# Mutational analysis of a nanobody designed against an Enterococcus ArsR-type protein

The target is an HTH arsR-type domain-containing protein from Enterococcus, and the binder is a 124-residue nanobody (VHH).

Target sequence: MKNKIVDNNHDPVLQALQAVSDPIRLNILTCLLLDGEKRITSEKYNIVKSTLSHHIKLLKDALLIQEIKIGTAKTYVLNQEYIQQELPGLIELIRFRAGNTTK

Starting nanobody sequence: EVQLVESGGGVVQPGGSLRLSCAASGFTFSFVNSYWYRQAAGIERELIASIFGNGRTLYVDSVKGRFTISRDNSENTMYLQMNSLRAEDTGLYYCAAWVFLRSSRYTPSAKDYWGQGTLVTVSS

Computed backbone of the complex, before any changes:
Amino acid sequence: MKNKIVDNNHDPVLQALQAVSDPIRLNILTCLLLDGEKRITSEKYNIVKSTLSHHIKLLKDALLIQEIKIGTAKTYVLNQEYIQQELPGLIELIRFRAGNTTK
Amino acid sequence: EVQLVESGGGVVQPGGSLRLSCAASGFTFSFVNSYWYRQAAGIERELIASIFGNGRTLYVDSVKGRFTISRDNSENTMYLQMNSLRAEDTGLYYCAAWVFLRSSRYTPSAKDYWGQGTLVTVSS
């Protein structure tokens, strides 16, 4: 069976809220929303690679982002359908925040 | 039940054009990350084009400028317009989508779904 089962059966909404409750992870999501699919680098956020990997893992585990491979590079993209269906208002909140700070 | 059904493959001369279609049932393409892959004989299946939930598109260099991915949400169909076809474009073309499913009895899950593939042959 190829279904991805959410390993944490406690509360997927709570897991997603915990995943977005961090300045770096929120900025990652904002960049993906505004700029679309992106490679994500530790240099952009002034952190070490292991810290970035931790942030990416939390976002992936919460089903907020998907990793795709293009050639040898890893690219990340929002799981927008999931967010729209299961986290109503989150995309709108991110877009609203971004519209107030950058274009 | 989620299904993806490709059509539009065939035999075409170099420089020709084909339009592939991917009709979906069991989900809607709106906001879904969707993809075209191709597989030439003896080679791993490779991603060639993507259309993301926000409508943005991505192409590998070998098809950029020649292929266009699109979707029509009213017909629940994704397309790949292939222009300026070359012999190296020959292969099986698969559509795919990452789809979240809310189980009626079990925890929610998400996975990639794949069509059966449609054959494109570019030969003189």
């Amino acid at each position: 069976m190829k279904n991805k089962i959410v390993d944490n059966n406690h509360d997927p909404v709570l897991q997603a809220l915990q995943a977005v409750s961090d300045p770096i992870r929120l900025n990652i999501l904002t960049c993906l929303l505004l700029d679309g699919e992106k490679r994500i680098t530790s240099e952009k956020y002034n952190i070490v690679k292991s810290t970035l990997s931790h942030h990416i893992k939390l976002l992936k585990d919460a089903l907020l982002i998907q990793e795709i491979k293009i050639g040898t590079a890893k690219t990340y993209v929002l799981n927008q359908e999931y967010i729209q269906q299961e986290l109503p208002g989150l995309i709108e909140l991110i877009r609203f925040r971004a519209g107030n700070t950058t274009k | 039940e989620v299904q993806l059904v490709e059509s539009g493959g065939g035999v075409v001369q170099p420089g020709g054009s084909l339009r592939l279609s991917c009709a979906a049932s069991g989900f809607t393409f709106s906001f879904v990350n969707s993809y075209w892959y191709r597989q030439a004989a003896g080679i791993e299946r490779e991603l060639i084009a993507s259309i993301f939930g926000n409508g943005r598109t991505l192409y590998v260099d070998s098809v950029k400028g020649r292929f266009t991915i699109s979707r029509d949400n009213s017909e629940n169909t994704m397309y790949l317009q292939m222009n300026s076809l070359r012999a190296e474009d020959t292969g099986l073309y698969y559509c795919a989508a990452w789809v979240f499913l809310r189980s009626s009895r079990y925890t929610p899950s998400a996975k990639d779904y794949w069509g059966q593939g449609t054959l494109v042959t570019v030969s003189s």

The site on the target combines a strand surface (Q66, I68, I70, V77 and L78) with a helical stretch rich in glutamate and glutamine (Q80, E81, Y82, Q84, Q85 and E86). Loop residues E37, L63 and N79 also belong to it. Residues are numbered sequentially along each chain, not by an antibody scheme.

All structures are models, and the effect of each mutation on binding is assessed by computation, not by experiment. Each step modifies the best design so far, called the current lead, and is compared with it.

## 1. N33->F

Binder N33, in CDR1, is replaced by phenylalanine. The asparagine hydrogen-bonds to target Q66 and the backbone of target L78, and rests against target V77. The predicted effect is strongly negative, and the starting design remains the current lead. No reliable pose emerges for the variant. A phenyl ring cannot supply the amide's hydrogen bonds and is probably too large for this space.

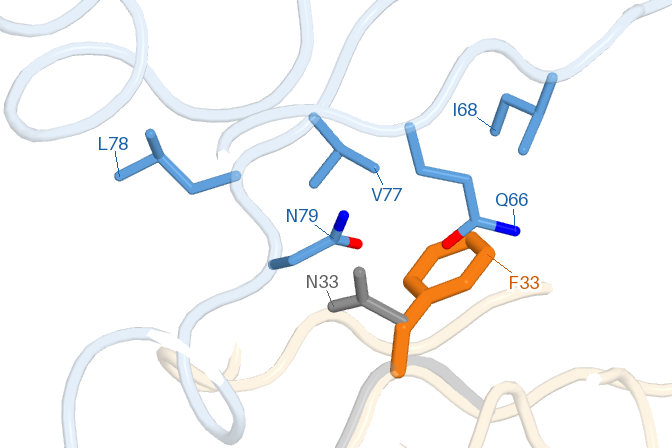
N33->F is overlaid on the earlier design's pose near target Q66, V77 and L78, with the old side chain in gray, the new one in orange and target residues in blue. Each close-up shows one of several predicted models, with close polar atoms joined by dashes; the text goes by what most predictions agree on, which may be fewer bonds.

## 2. N33->V

Valine is placed at the same binder position, where asparagine engages target Q66, V77 and L78. Predicted binding is greatly reduced, and the mutation is dropped. The variant's placement is uncertain. Because valine is close to asparagine in size, the result suggests that the polar amide matters and that a compact shape is not enough.

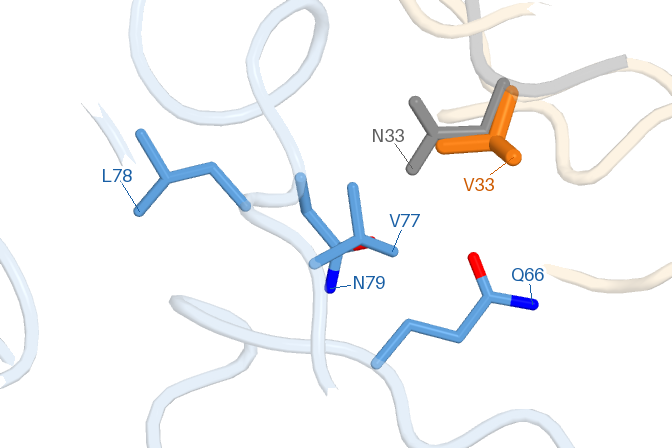
N33->V is overlaid on the earlier design's pose beside target Q66, V77, L78 and N79.

## 3. R56->Q and W98->S

Binder R56 (CDR2) becomes glutamine and W98 (CDR3) becomes serine. The arginine hydrogen-bonds to the backbone of target L34 and lies against target D35 and G36, while the tryptophan covers target Q66 and N79. The predicted effect is negative, so neither mutation is kept. The new contacts cannot be assigned with confidence. Loss of the aromatic surface is a plausible cause, but it cannot be separated from loss of the positive charge.

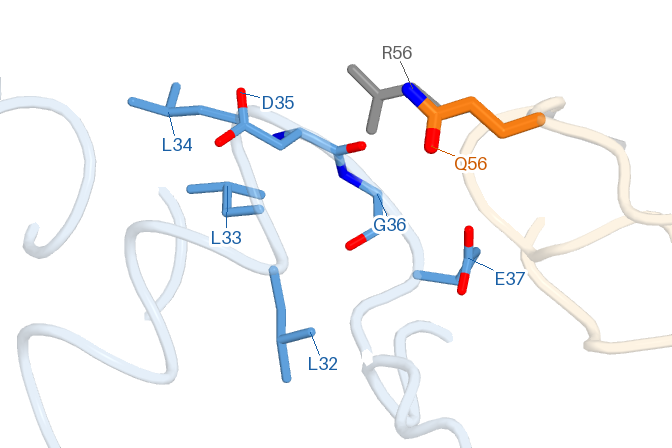
R56->Q is shown with target residues L32 through E37.

## 4. G53->L

Leucine replaces binder G53, a CDR2 residue that only grazes target Q80. The modelled interface deteriorates sharply, and glycine stays. There is no dependable pose to inspect. The loop may lack room for a side chain here, or may need a backbone conformation that glycine adopts most easily.

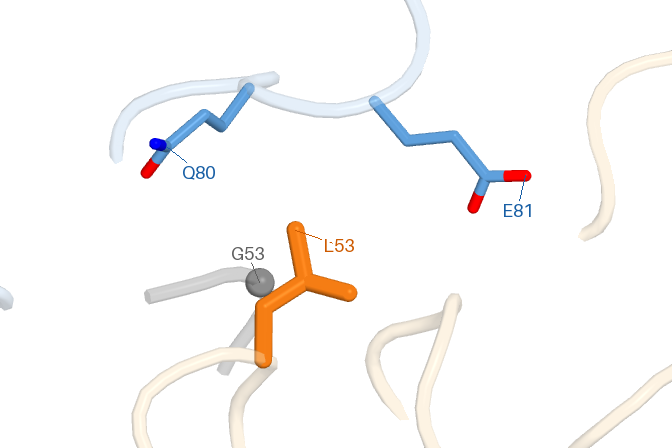
G53->L is shown near target Q80 and E81.

## 5. N33->R and G53->N

This step puts arginine at binder position 33 and asparagine at 53. The original N33 contacts target Q66, V77 and L78, and G53 lies at the edge of target Q80. Together the mutations have a strongly negative predicted effect and are discarded. The complex is not reliably modelled. Arginine can donate hydrogen bonds but is probably too long to reproduce those of asparagine, although either mutation could account for the loss.

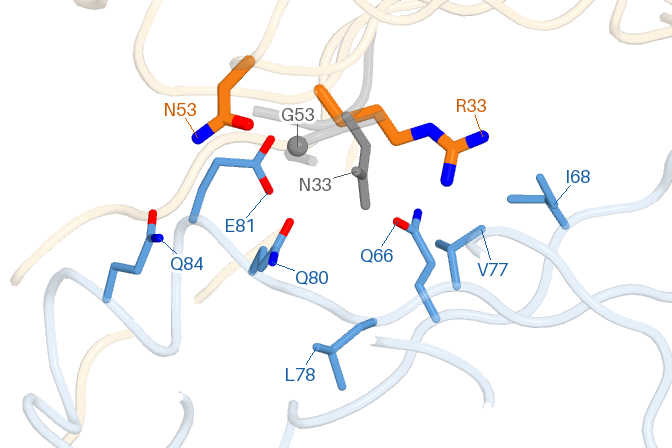
N33->R and G53->N are shown with target residues including Q66, V77, L78 and Q80.

## 6. A110->W

Binder A110, a CDR3 residue with no persistent target contact, is changed to tryptophan. Predicted binding is much reduced, and alanine is retained. No trustworthy pose is available to explain this. The bulky indole might disturb the fold of CDR3 or crowd the nearby target surface.

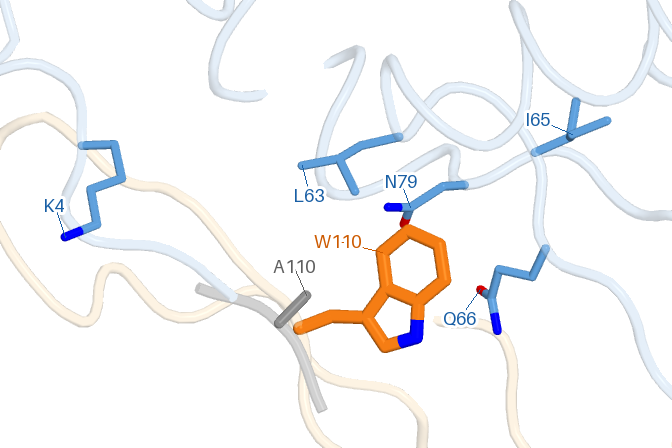
A110->W is shown with target K4, L63, I65, Q66 and N79.

## 7. F31->M

Methionine replaces binder F31 in CDR1. The phenylalanine lies against target Q80, E81 and Q84, and its backbone hydrogen-bonds to that of E81. The modelled interface deteriorates, and the mutation is not adopted. The methionine's contacts are uncertain, but a flexible chain may cover this helix less well than a flat, rigid ring.

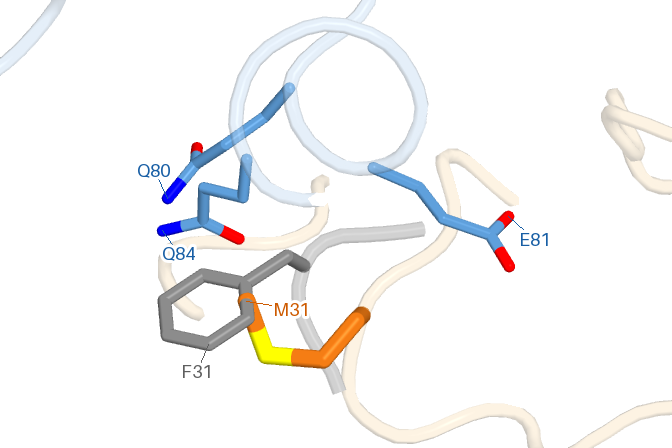
F31->M is shown beside target Q80, E81 and Q84.

## 8. F31->R

Binder F31, with its contacts to target Q80, E81 and Q84, is now exchanged for arginine. Predicted binding is reduced, leaving the starting design as the current lead. The variant has no well-defined pose. Any attraction to target E81 apparently fails to make up for the ring, consistent with the methionine result.

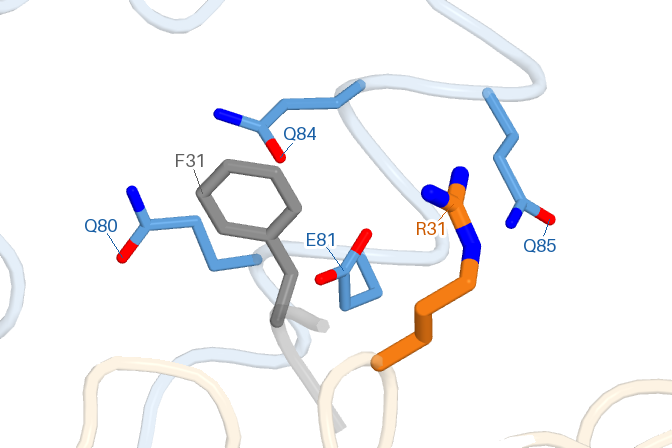
F31->R is shown beside target Q80, E81, Q84 and Q85.

## 9. S50->I

Isoleucine replaces binder S50, a CDR2 residue that makes no stable contact with the target. The predicted effect is negative, and serine stays. With the pose uncertain, contacts offer no explanation. A larger, branched side chain could displace neighbouring binder residues that face the target strands.

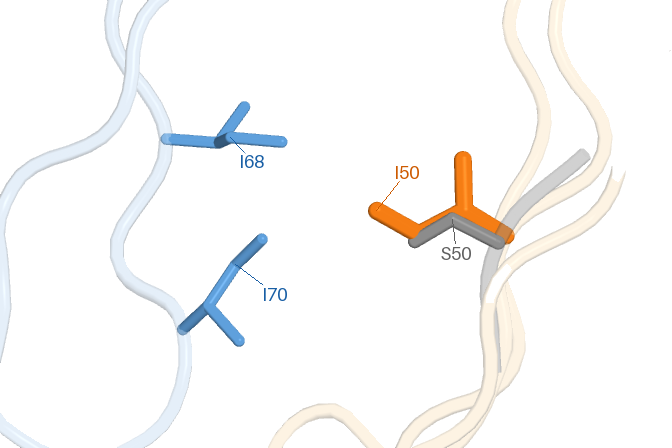
S50->I is shown near target I68 and I70.

## 10. L58->V and D112->N

Binder L58 (CDR2), which rests on target E37 and I70, is shortened to valine. Binder D112 (CDR3), in marginal contact with target Q66, becomes asparagine. Predicted binding is improved, and the double mutant becomes the current lead.

V58 keeps both of the leucine's partners, and N112 still only brushes target Q66. Elsewhere, binder L47 gains a contact with target I68, and binder F31 loses one with target Q80. Removing a negative charge may suit this acidic site, but neither mutation can be credited separately.

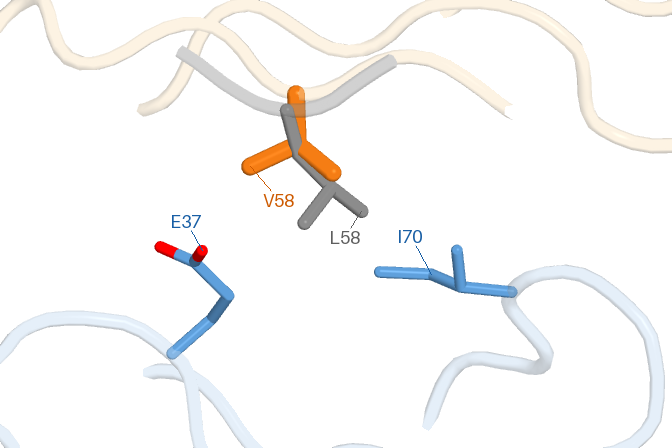
L58->V is shown with target E37 and I70.

## 11. L101->R

Binder L101, in CDR3, has no lasting contact with the target and is changed to arginine. The predicted effect is positive, and the mutation is carried forward.

R101 finds no steady partner either. Binder F31 regains target Q80 while binder L47 leaves target I68, shifts that do not clearly explain the gain. Long-range attraction to the site's glutamates is one possibility, and better solvation of the loop is another.

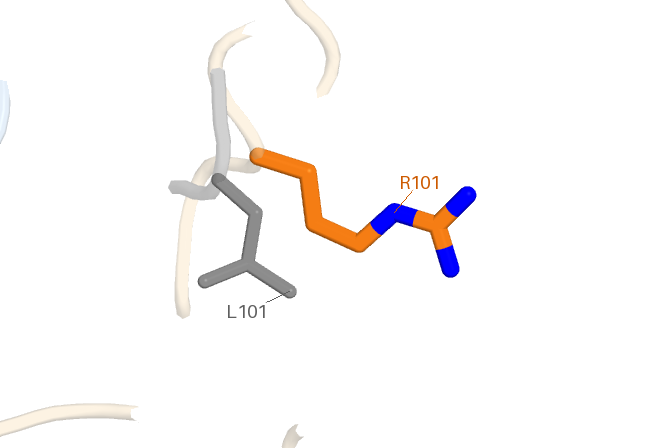
L101->R is shown with no target residue close enough to be drawn.

## 12. Y35->N and F52->L

Binder Y35 (CDR1) becomes asparagine and F52 (CDR2) becomes leucine. The tyrosine hydrogen-bonds to target Q66 and lies against both Q66 and I68, while the phenylalanine contacts target E37, I68 and V77. The modelled interface deteriorates markedly, and the pair is rejected.

N35 makes no consistent contact, and L52 touches target G36 and V77 but not E37 or I68. Binder L47 picks up target I68, and binder R56 hydrogen-bonds to the backbone of target D35. These gains seem a poor substitute for aromatic cover of the strands, though each mutation's share is unknown.

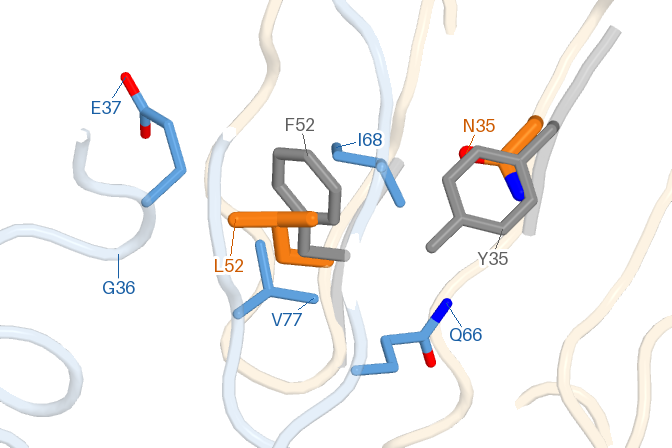
Y35->N and F52->L are shown with target G36, E37, Q66, I68 and V77.

## 13. F100->L

Leucine replaces binder F100, a CDR3 residue that in the current lead sits against target E81, Y82, Q85 and E86. Predicted binding is greatly reduced, so phenylalanine is kept.

L100 still touches target Y82, Q85 and E86, but meets E81 through a backbone hydrogen bond instead of packing. Binder P108 loses target L63, although binder W98 gains target N79 and binder N112 hydrogen-bonds to target Q66. The contacts alone do not explain so large a loss. The ring probably fills the surface beside target Y82 more closely than leucine can.

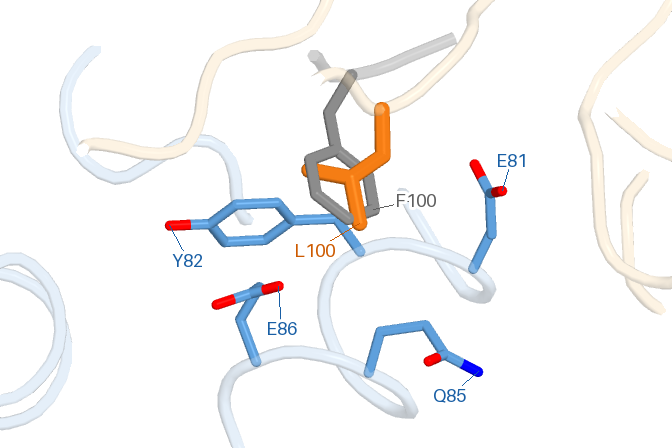
F100->L is shown with target E81, Y82, Q85 and E86.

## 14. W98->F

Binder W98, whose packing partner in the current lead is target Q66, is changed to phenylalanine. The modelled interface improves, and this variant takes over as the current lead.

F98 contacts both target Q66 and N79, and binder N112 now hydrogen-bonds to Q66. The smaller ring appears to preserve an aromatic face while fitting more comfortably among the residues around this glutamine.

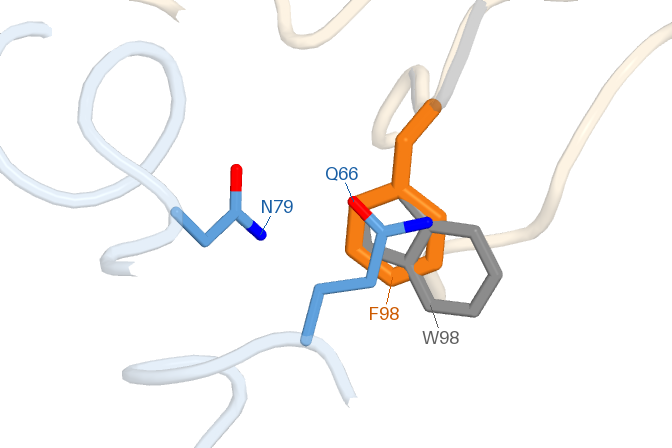
W98->F is shown with target Q66 and N79.

## 15. R56->K and V58->I

In CDR2, binder R56 becomes lysine and V58 becomes isoleucine. In the current lead both engage target E37, the arginine through a salt bridge and the valine through packing. Predicted binding is essentially unchanged, and the current lead is retained.

K56 preserves the salt bridge, and I58 reaches target I70 as well as E37. These positions seem to tolerate substitutions that conserve charge and aliphatic character, although opposing effects could be cancelling.

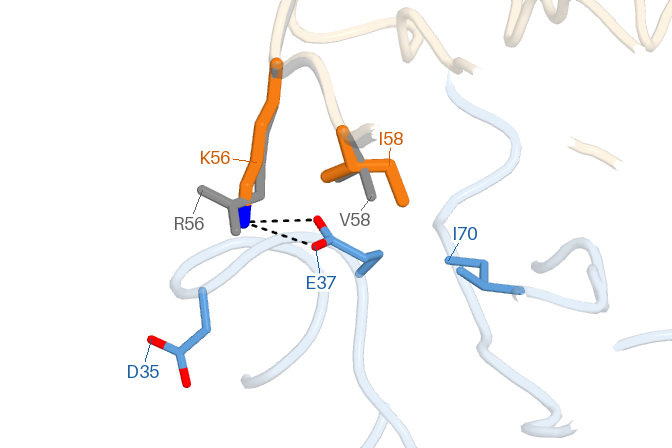
R56->K and V58->I are shown with target D35, E37 and I70.

## 16. F98->D

Aspartate replaces binder F98, which lies against target Q66 and N79. The predicted effect is strongly negative, and F98 stays.

D98 touches and hydrogen-bonds to target Q66 but loses N79. Binder N33 gives up its hydrogen bond to Q66, and binder Y35 its packing there. Binder R56 trades its salt bridge with target E37 for contact with target D35, while binder F52 reaches target G36 and binder N54 hydrogen-bonds to the backbone of target L33. A small carboxylate probably disrupts the network around Q66, besides removing the ring and adding negative charge at an acidic site.

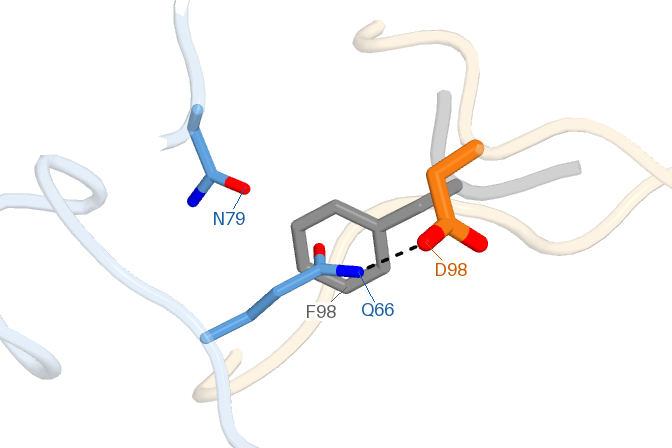
F98->D is shown with target Q66 and N79.

## The resulting design and the target's preferences

The best design is that of step 14, carrying L58->V, W98->F, L101->R and D112->N. Its predicted binding is greatly improved over the start, and its interface is modelled with confidence.

Final nanobody sequence: EVQLVESGGGVVQPGGSLRLSCAASGFTFSFVNSYWYRQAAGIERELIASIFGNGRTVYVDSVKGRFTISRDNSENTMYLQMNSLRAEDTGLYYCAAFVFRRSSRYTPSAKNYWGQGTLVTVSS

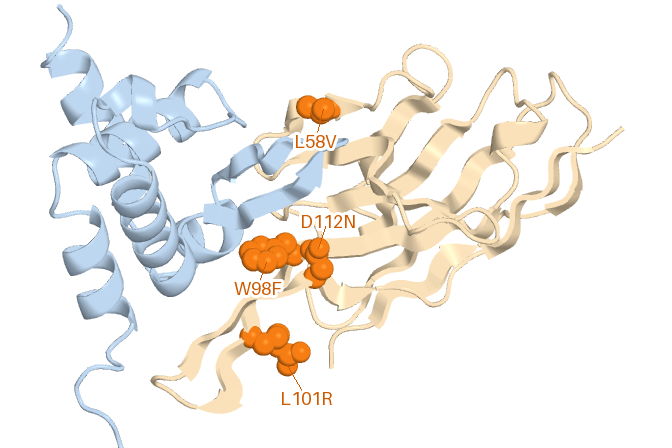
The whole final complex is shown with the target in pale blue, the binder in pale orange and the side chains that differ from the start as orange spheres.

The predictions favor a binder that surrounds target Q66 with neutral hydrogen-bonding groups and aromatic rings. Binder N33, Y35 and N112 supply the hydrogen bonds, with N33 also holding the backbone of target L78, and phenylalanine is the best residue tried at binder position 98. Binder Y35 and F52 cover the strands, although they are tested only together. Along the target helix, rings are favored at binder positions 31 and 100. Binder P108 adds contacts with target P12, L63 and Y82, but is never varied.

Positive charge appears to suit the acidic rim. Arginine or lysine at binder position 56 pairs with target E37, beside an aliphatic residue at 58, and binder R102 pairs with target E86. Arginine is also preferred to leucine at binder position 101, despite lacking a direct partner.

The predictions disfavor replacing binder N33, exchanging the interface rings for nonaromatic side chains, placing an acid at position 98, and adding bulk at binder S50, G53 or A110, where little contact with the target does not imply spare room.